# A minibinder at the strands of a LexA family protein

A tryptophan, the largest side chain in the site, offers its ring beside strands whose backbones can pair with a partner. The target is a LexA family protein from Neokomagataea, possibly a single domain of it.

Target sequence: MTSYKGDRTTGFASPAAEACEGPVDLIAVLDLTRPQRYPMRVTGQSLESRGVRDGDIVIVDTALPLQAGRLVIACLNETLTLATVTRDQKGWWLQAATPGVPPRQLSSQEEIMLWGIVDGLVRLDP

Starting binder: SAKLMYRAIRKILKEKAKTDPEYKKYLKEFEEMYKEYKENGESEEEFRQKAMAYAKKVLGIIDVIQ

Co-folded model of the target and the binder:
């Protein structure tokens, strides 16, 4: 009796058979099974104009190629910071989120390392 | 570079060790991991992946500033 009501019209099982599908898998949605992707927690408010708030979790991908205008995680003087990158005729530039820090050319300093590209954002307290 | 990543993670572990003695052990373990990298011909990329995996294991989510 149950096999005749829905199973034959679309190839989909009845609603009762489909009730076992689980909730959205955030690990899959955020692609966090990849070893190059890392969640990091943001503190401070300097980039609120870019939509990043204190307490947000950003998903950082260490294998993505650099793209102008992207948010990145960089190590500046041993401190991990959120920053933006730009490109001009002289090369790539890093602008840290921290107020008062001048832009720095990436190729010129051993004290600067790009950690990865921000490729996701999770906000637990909207 | 592997050296900058090492220094950044070491700094975080060192700061936590001021208030939690368990992090003194983690700091020493991480310092040994870097020493082995320098002595054993491990690639920079291999060390960076190990360092990030270690930081995730002992620190959880790493804080960054904006």
């Amino acid at each position: 009796m149950t096999s005749y009501k829905g199973d034959r019209t679309t190839g989909f099982a009845s609603p009762a058979a489909e009730a076992c599908e689980g909730p959205v898998d955030l690990i899959a949605v955020l692609d966090l099974t990849r070893p190059q992707r890392y969640p990091m927690r943001v503190t401070g408010q300097s980039l609120e104009s870019r939509g990043v708030r204190d307490g947000d979790i950003v998903i950082v991908d260490t294998a993505l190629p650099l793209q102008a205008g992207r948010l990145v995680i960089a190590c500046l003087n041993e401190t991990l910071t959120l920053a933006t990158v730009t490109r001009d005729q002289k090369g790539w530039w890093l602008q840290a989120a921290t107020p008062g820090v001048p832009p720095r050319q990436l190729s010129s300093q051993e004290e600067i390392m790009l950690w990865g590209i921000v490729d996701g954002l999770v906000r637990l307290d909207p | 570079s592997a050296k900058l990543m090492y220094r950044a993670i070491r700094k975080i572990l060192k700061e936590k060790a001021k208030t939690d003695p368990e992090y003194k052990k983690y700091l020493k373990e991480f310092e040994e991991m870097y020493k082995e990298y320098k002595e054993n011909g491990e690639s920079e990329e291999e060390f960076r992946q190990k360092a990030m995996a270690y930081a995730k294991k002992v620190l959880g989510i790493i804080d960054v500033i904006q």

The 66-residue binder sets its first and third helices against that tryptophan, target W115. Its C-terminal strand runs between target R41–T43 and L80–L82. Every structure and outcome here comes from computer prediction, with no laboratory measurement. Mutations are always in the binder, and each mutant is compared with the template, the best design so far.

## The first helix and the strand entrance

A8V+I61P is predicted to strengthen binding and becomes the template. In the first helix, A8 touches only target W115, while valine also reaches E78 and L80, plausibly filling spare room. In the loop before the strand, proline keeps target P39 but gives up M40 and R41. Either mutation could carry the gain.

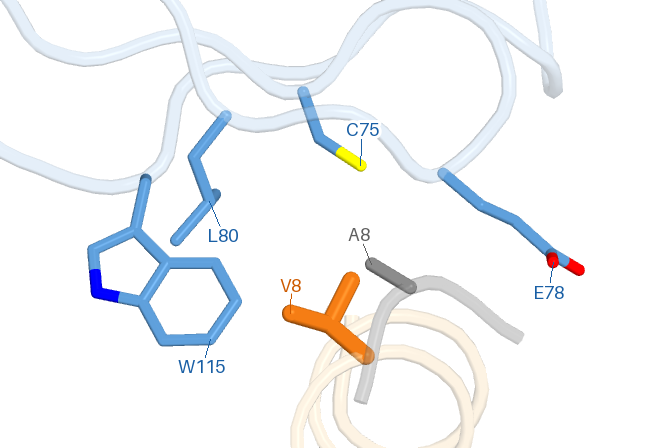
A8V beside target C75, E78, L80 and W115; in close-ups, old side chains are gray, new ones orange and target residues blue. Here and below, any dashes link polar atoms that lie close in one sampled model; the description keeps to bonds found in a majority of the models.

## The terminal strand and its supports

Against the target, the V8T+K56R+I62K+Q66K form is predicted to perform far worse than the template, with no reliable placement. I62 normally lies against target Y38, M40 and L80, a nonpolar setting that probably disfavors lysine. The other mutations may also disturb useful contacts.

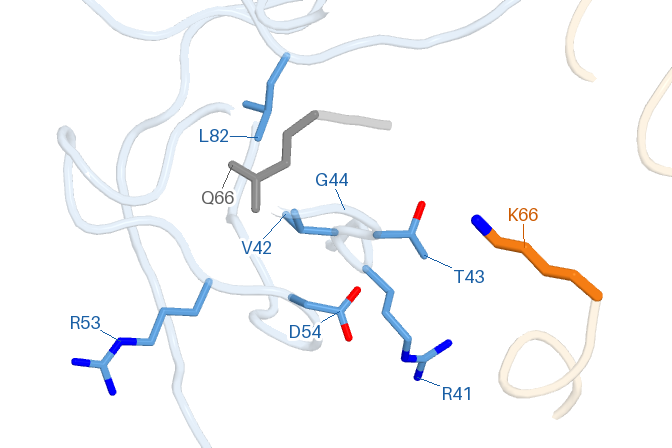
Q66K, laid onto the template's pose, near target V42, T43, G44 and L82.

The binder with A55L+Q66H should bind much less avidly than the template. Terminal Q66 nestles among target V42, L47 and L82 and hydrogen-bonds to the G44 loop, whereas histidine only grazes the area. In the third helix, L55 still meets target Y38 but loses alanine's hydrogen bond. Both losses may matter.

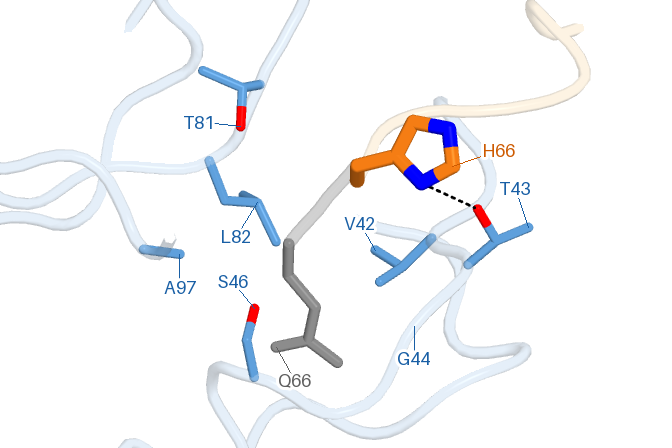
Q66H near target T43, G44, S46 and L82.

A55V+K56E+I62W+V64S sharply weakens predicted binding, and the complex has no dependable structure. Serine would strip away much of the carbon surface that V64 presents to target M40, V42, I73 and L80. Tryptophan may also crowd position 62, but no cause is isolated.

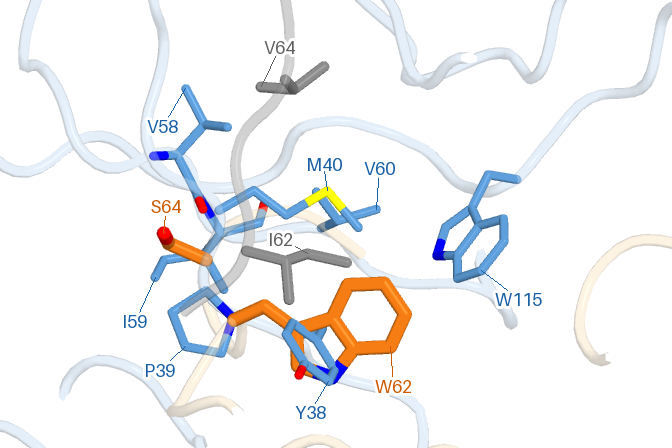
V64S and I62W, laid onto the template's pose, near target Y38, M40 and W115.

The K56G+V64T form performs far worse than the template in the prediction, again without a trustworthy pose. From the third helix, K56 hydrogen-bonds to the backbone of target L32, R34 and R37, which glycine cannot reproduce. Threonine keeps valine's shape but brings a hydroxyl into oily surroundings.

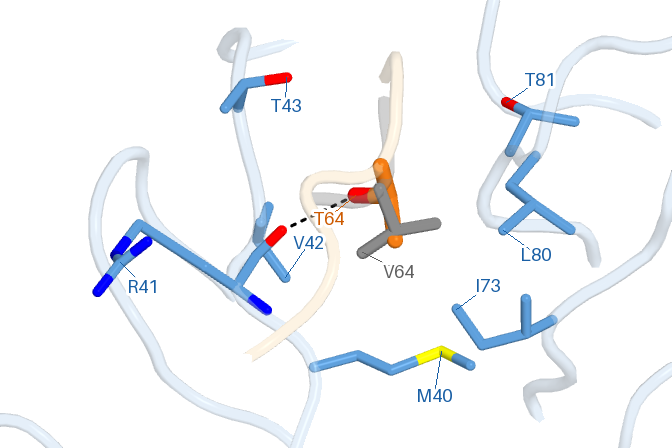
V64T among target M40, V42, I73 and L80.

With V8R+I65L, the binder should hold the target much less avidly. Arginine keeps target L80 but loses W115 and E78, despite the latter's opposite charge. L65 preserves the strand's backbone bonds, making position 8 the likelier problem.

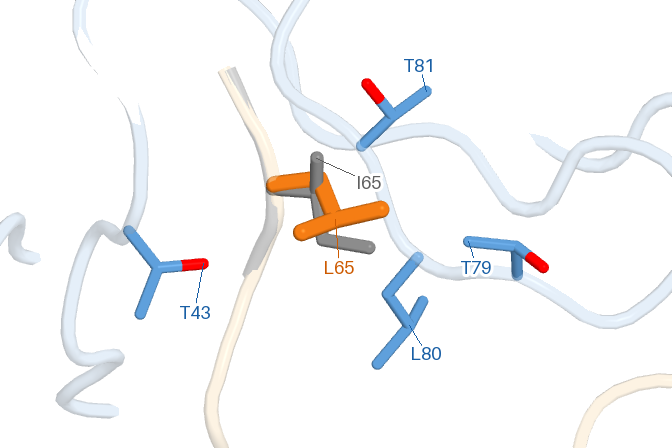
I65L beside target T43, T79, L80 and T81.

L4I+R7H+G60A+I62E is predicted to weaken binding greatly, leaving the placement uncertain. Glutamate would put charge into the nonpolar seat of I62, and histidine probably forfeits the salt bridge from R7 to target E78. The effects at positions 4 and 60 are unresolved.

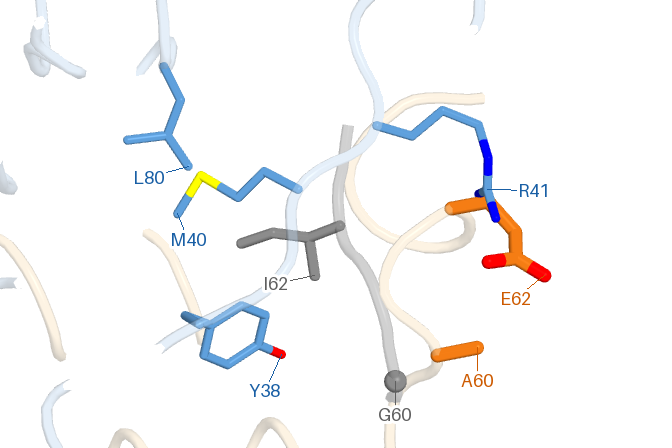
I62E and G60A, laid onto the template's pose, near target Y38, M40, R41 and L80.

## The helical face

The L4M+M52L form is predicted to perform better and becomes the template. M4 retains leucine's contacts with target C75 and M113. In the third helix, L52 keeps target Y38 and trades W115 for P35 and T62. Branched leucine may fit this surface better, although the mutations are not tested separately.

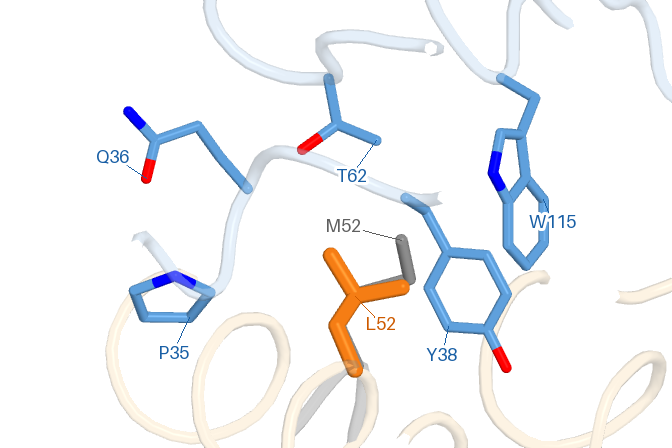
M52L near target P35, Y38, T62 and W115.

The binder with K3L+S43P should bind about as avidly as the template, which stays. Neither original residue has a steady target contact, and only L3 gains a faint one, with target E110. The R7 salt bridge disappears without evident cost.

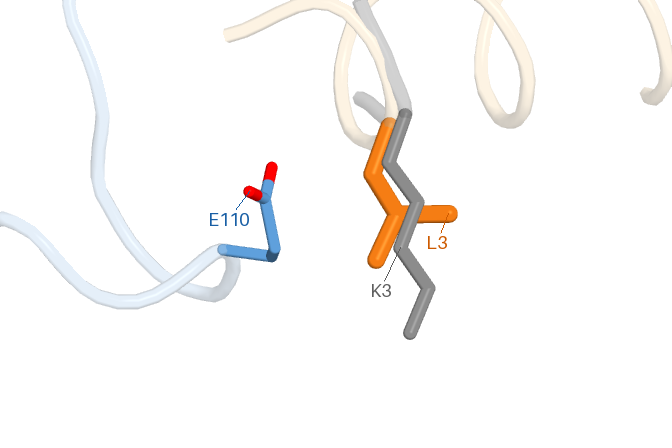
K3L near target E110.

M5G+I9L+L52M+I65L substantially weakens predicted binding. Glycine removes a side chain that rests on target W115 and may loosen the first helix; V8 loses the ring too. L9 and M52 touch W115 and L65 keeps the strand paired, but this evidently does not compensate.

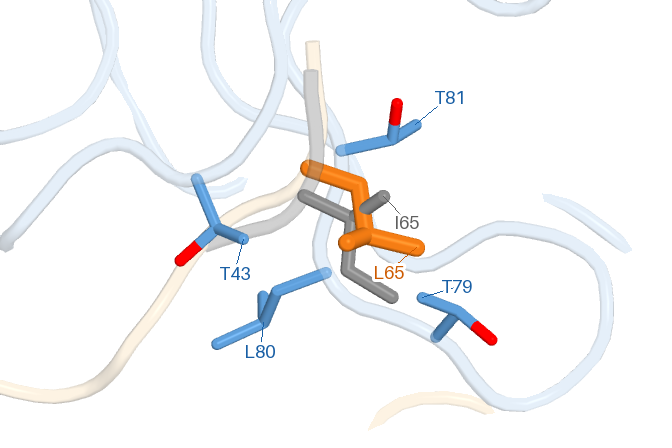
I65L alongside target T43, T79, L80 and T81.

The R7Y+L52I+K56R+I62D form is computed to perform far worse, with no credible docking. Aspartate replaces the hydrophobic I62, while arginine keeps the charge of K56 but may not fit its backbone partners. Positions 7 and 52 also change contacting residues, so the cause stays open.

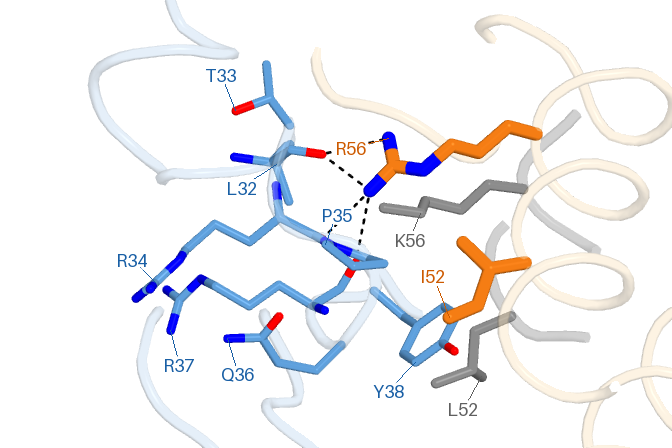
K56R and L52I near target L32, R34, P35, R37 and Y38.

## The margins of the interface

With L13Y+E22K, the binder should bind about as avidly as before, and the template stays. These positions, in the first and second helices, make no lasting target contact in either form.

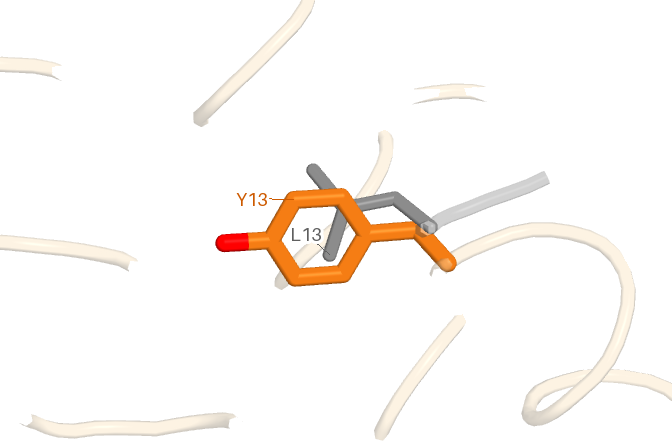
L13Y, with no target residue close enough to be drawn.

D63P+I65L leaves predicted binding essentially unchanged and is not kept. Proline gives up the salt bridge from D63 to target R41, while L65 stays paired with L80 and L82 and I62 regains M40 and L80. The salt bridge appears dispensable, and I65L alone seems unlikely to explain the earlier losses.

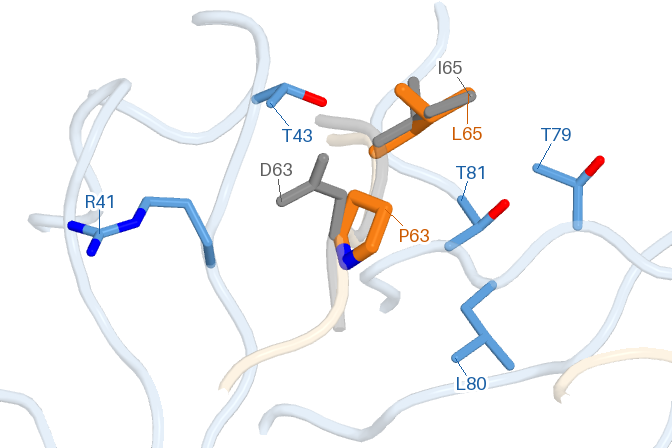
I65L and D63P near target R41, T43, T79 and L80.

The I9V+K11E form is predicted to perform far worse than the template. Shorter valine scarcely reaches target W115, where isoleucine rests on the ring. Glutamate loses lysine's faint contacts and may be repelled by target E78. Either could contribute, though the contact changes look small for such a drop.

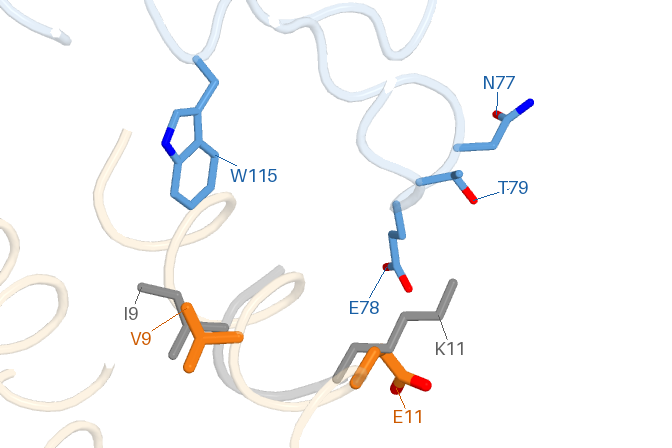
I9V and K11E near target E78, T79 and W115.

## The strand tip and the hydrophobic patch

The binder with V8H+Q49L+I65S+Q66T should bind more avidly and becomes the template. H8 keeps target L80 and W115, and L49 in the third helix adds Q36 to its P35 contact. S65 preserves the backbone pairing, which apparently needs no large side chain. Q66 has by now shifted toward target A97 and T98; threonine returns to the G44 loop, hydrogen-bonding to the Q45 and S46 backbone. No single mutation can be credited.

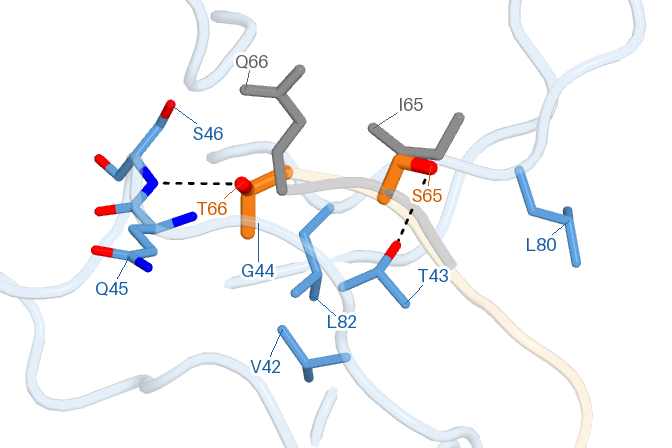
Q66T and I65S near target T43, G44, Q45, S46 and L82.

S1F+M5L+K56D+I62H is predicted to weaken binding severely, and no convincing complex emerges. Aspartate cannot donate the side-chain hydrogen bonds of K56, and histidine adds polarity where I62 meets target Y38, M40, L80 and W115. The N-terminal mutations may contribute too.

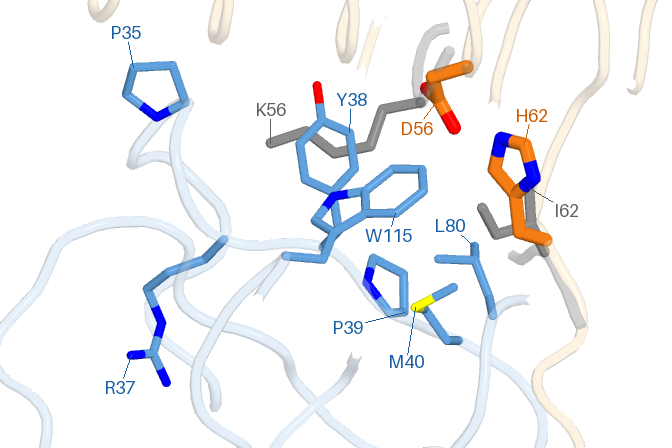
I62H and K56D near target R37, Y38, M40 and W115.

The I62L+S65I form is predicted to perform on a par with the template, which is retained. Leucine touches the same target residues as I62, suggesting that similar size and hydrophobicity suffice. I65 adds contact with target T79 and T81 without net benefit.

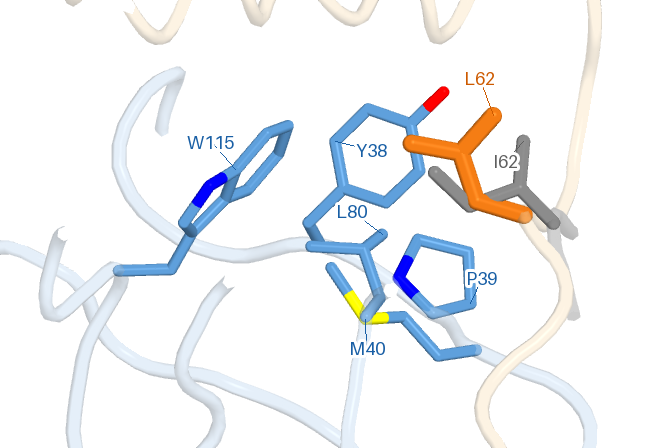
I62L among target Y38, M40, L80 and W115.

With R48W+I62F, the binder should bind far less avidly than the template. In the third helix, R48 only brushes target M113, whereas tryptophan lies against T62, M113 and W115. F62 keeps isoleucine's partners, but binder I9 loses W115. The contacts do not explain so large a loss; crowding by the new rings is one possibility.

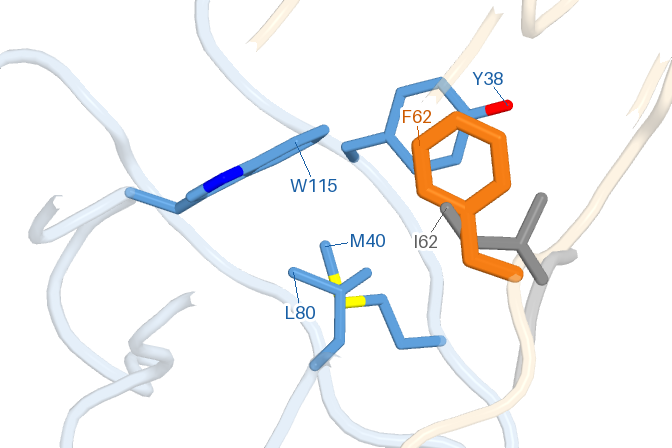
I62F among target Y38, M40, L80 and W115.

## What the site asks of a binder

The best design is the V8H+Q49L+I65S+Q66T mutant, which also inherits L4M, M52L and I61P. Its modelled interface is confident, and its predicted binding far exceeds that of the starting binder.

Final binder: SAKMMYRHIRKILKEKAKTDPEYKKYLKEFEEMYKEYKENGESEEEFRLKALAYAKKVLGPIDVST

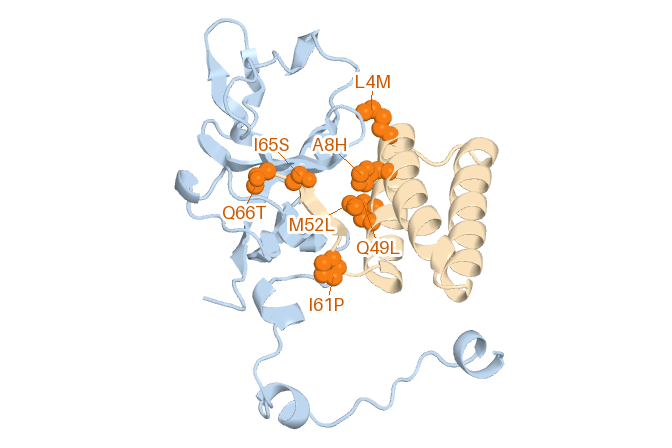
The final complex, with the target pale blue, the binder pale orange and side chains that differ from the start as orange spheres.

The predictions favor a binder strand paired with target R41, T43, L80 and L82, with isoleucine or leucine at binder position 62 and valine at 64 covering the nonpolar patch around target M40 and L80. Position 65 works through its backbone and accepts serine, isoleucine or leucine. At 66, threonine or glutamine can hydrogen-bond to the target's G44 loop.

On the helices, they favor binder M5, I9 and valine or histidine at 8 against target W115, M4 against target M113, and leucines at 49 and 52 near target P35 and Y38. Binder K56 supplies hydrogen bonds to the target backbone.

The changes to avoid are charged or aromatic residues at 62, polar residues at 64, replacement of K56, and shorter side chains at 5 or 9. Each accompanies a large predicted loss, but always alongside other mutations, so these cautions remain inferences.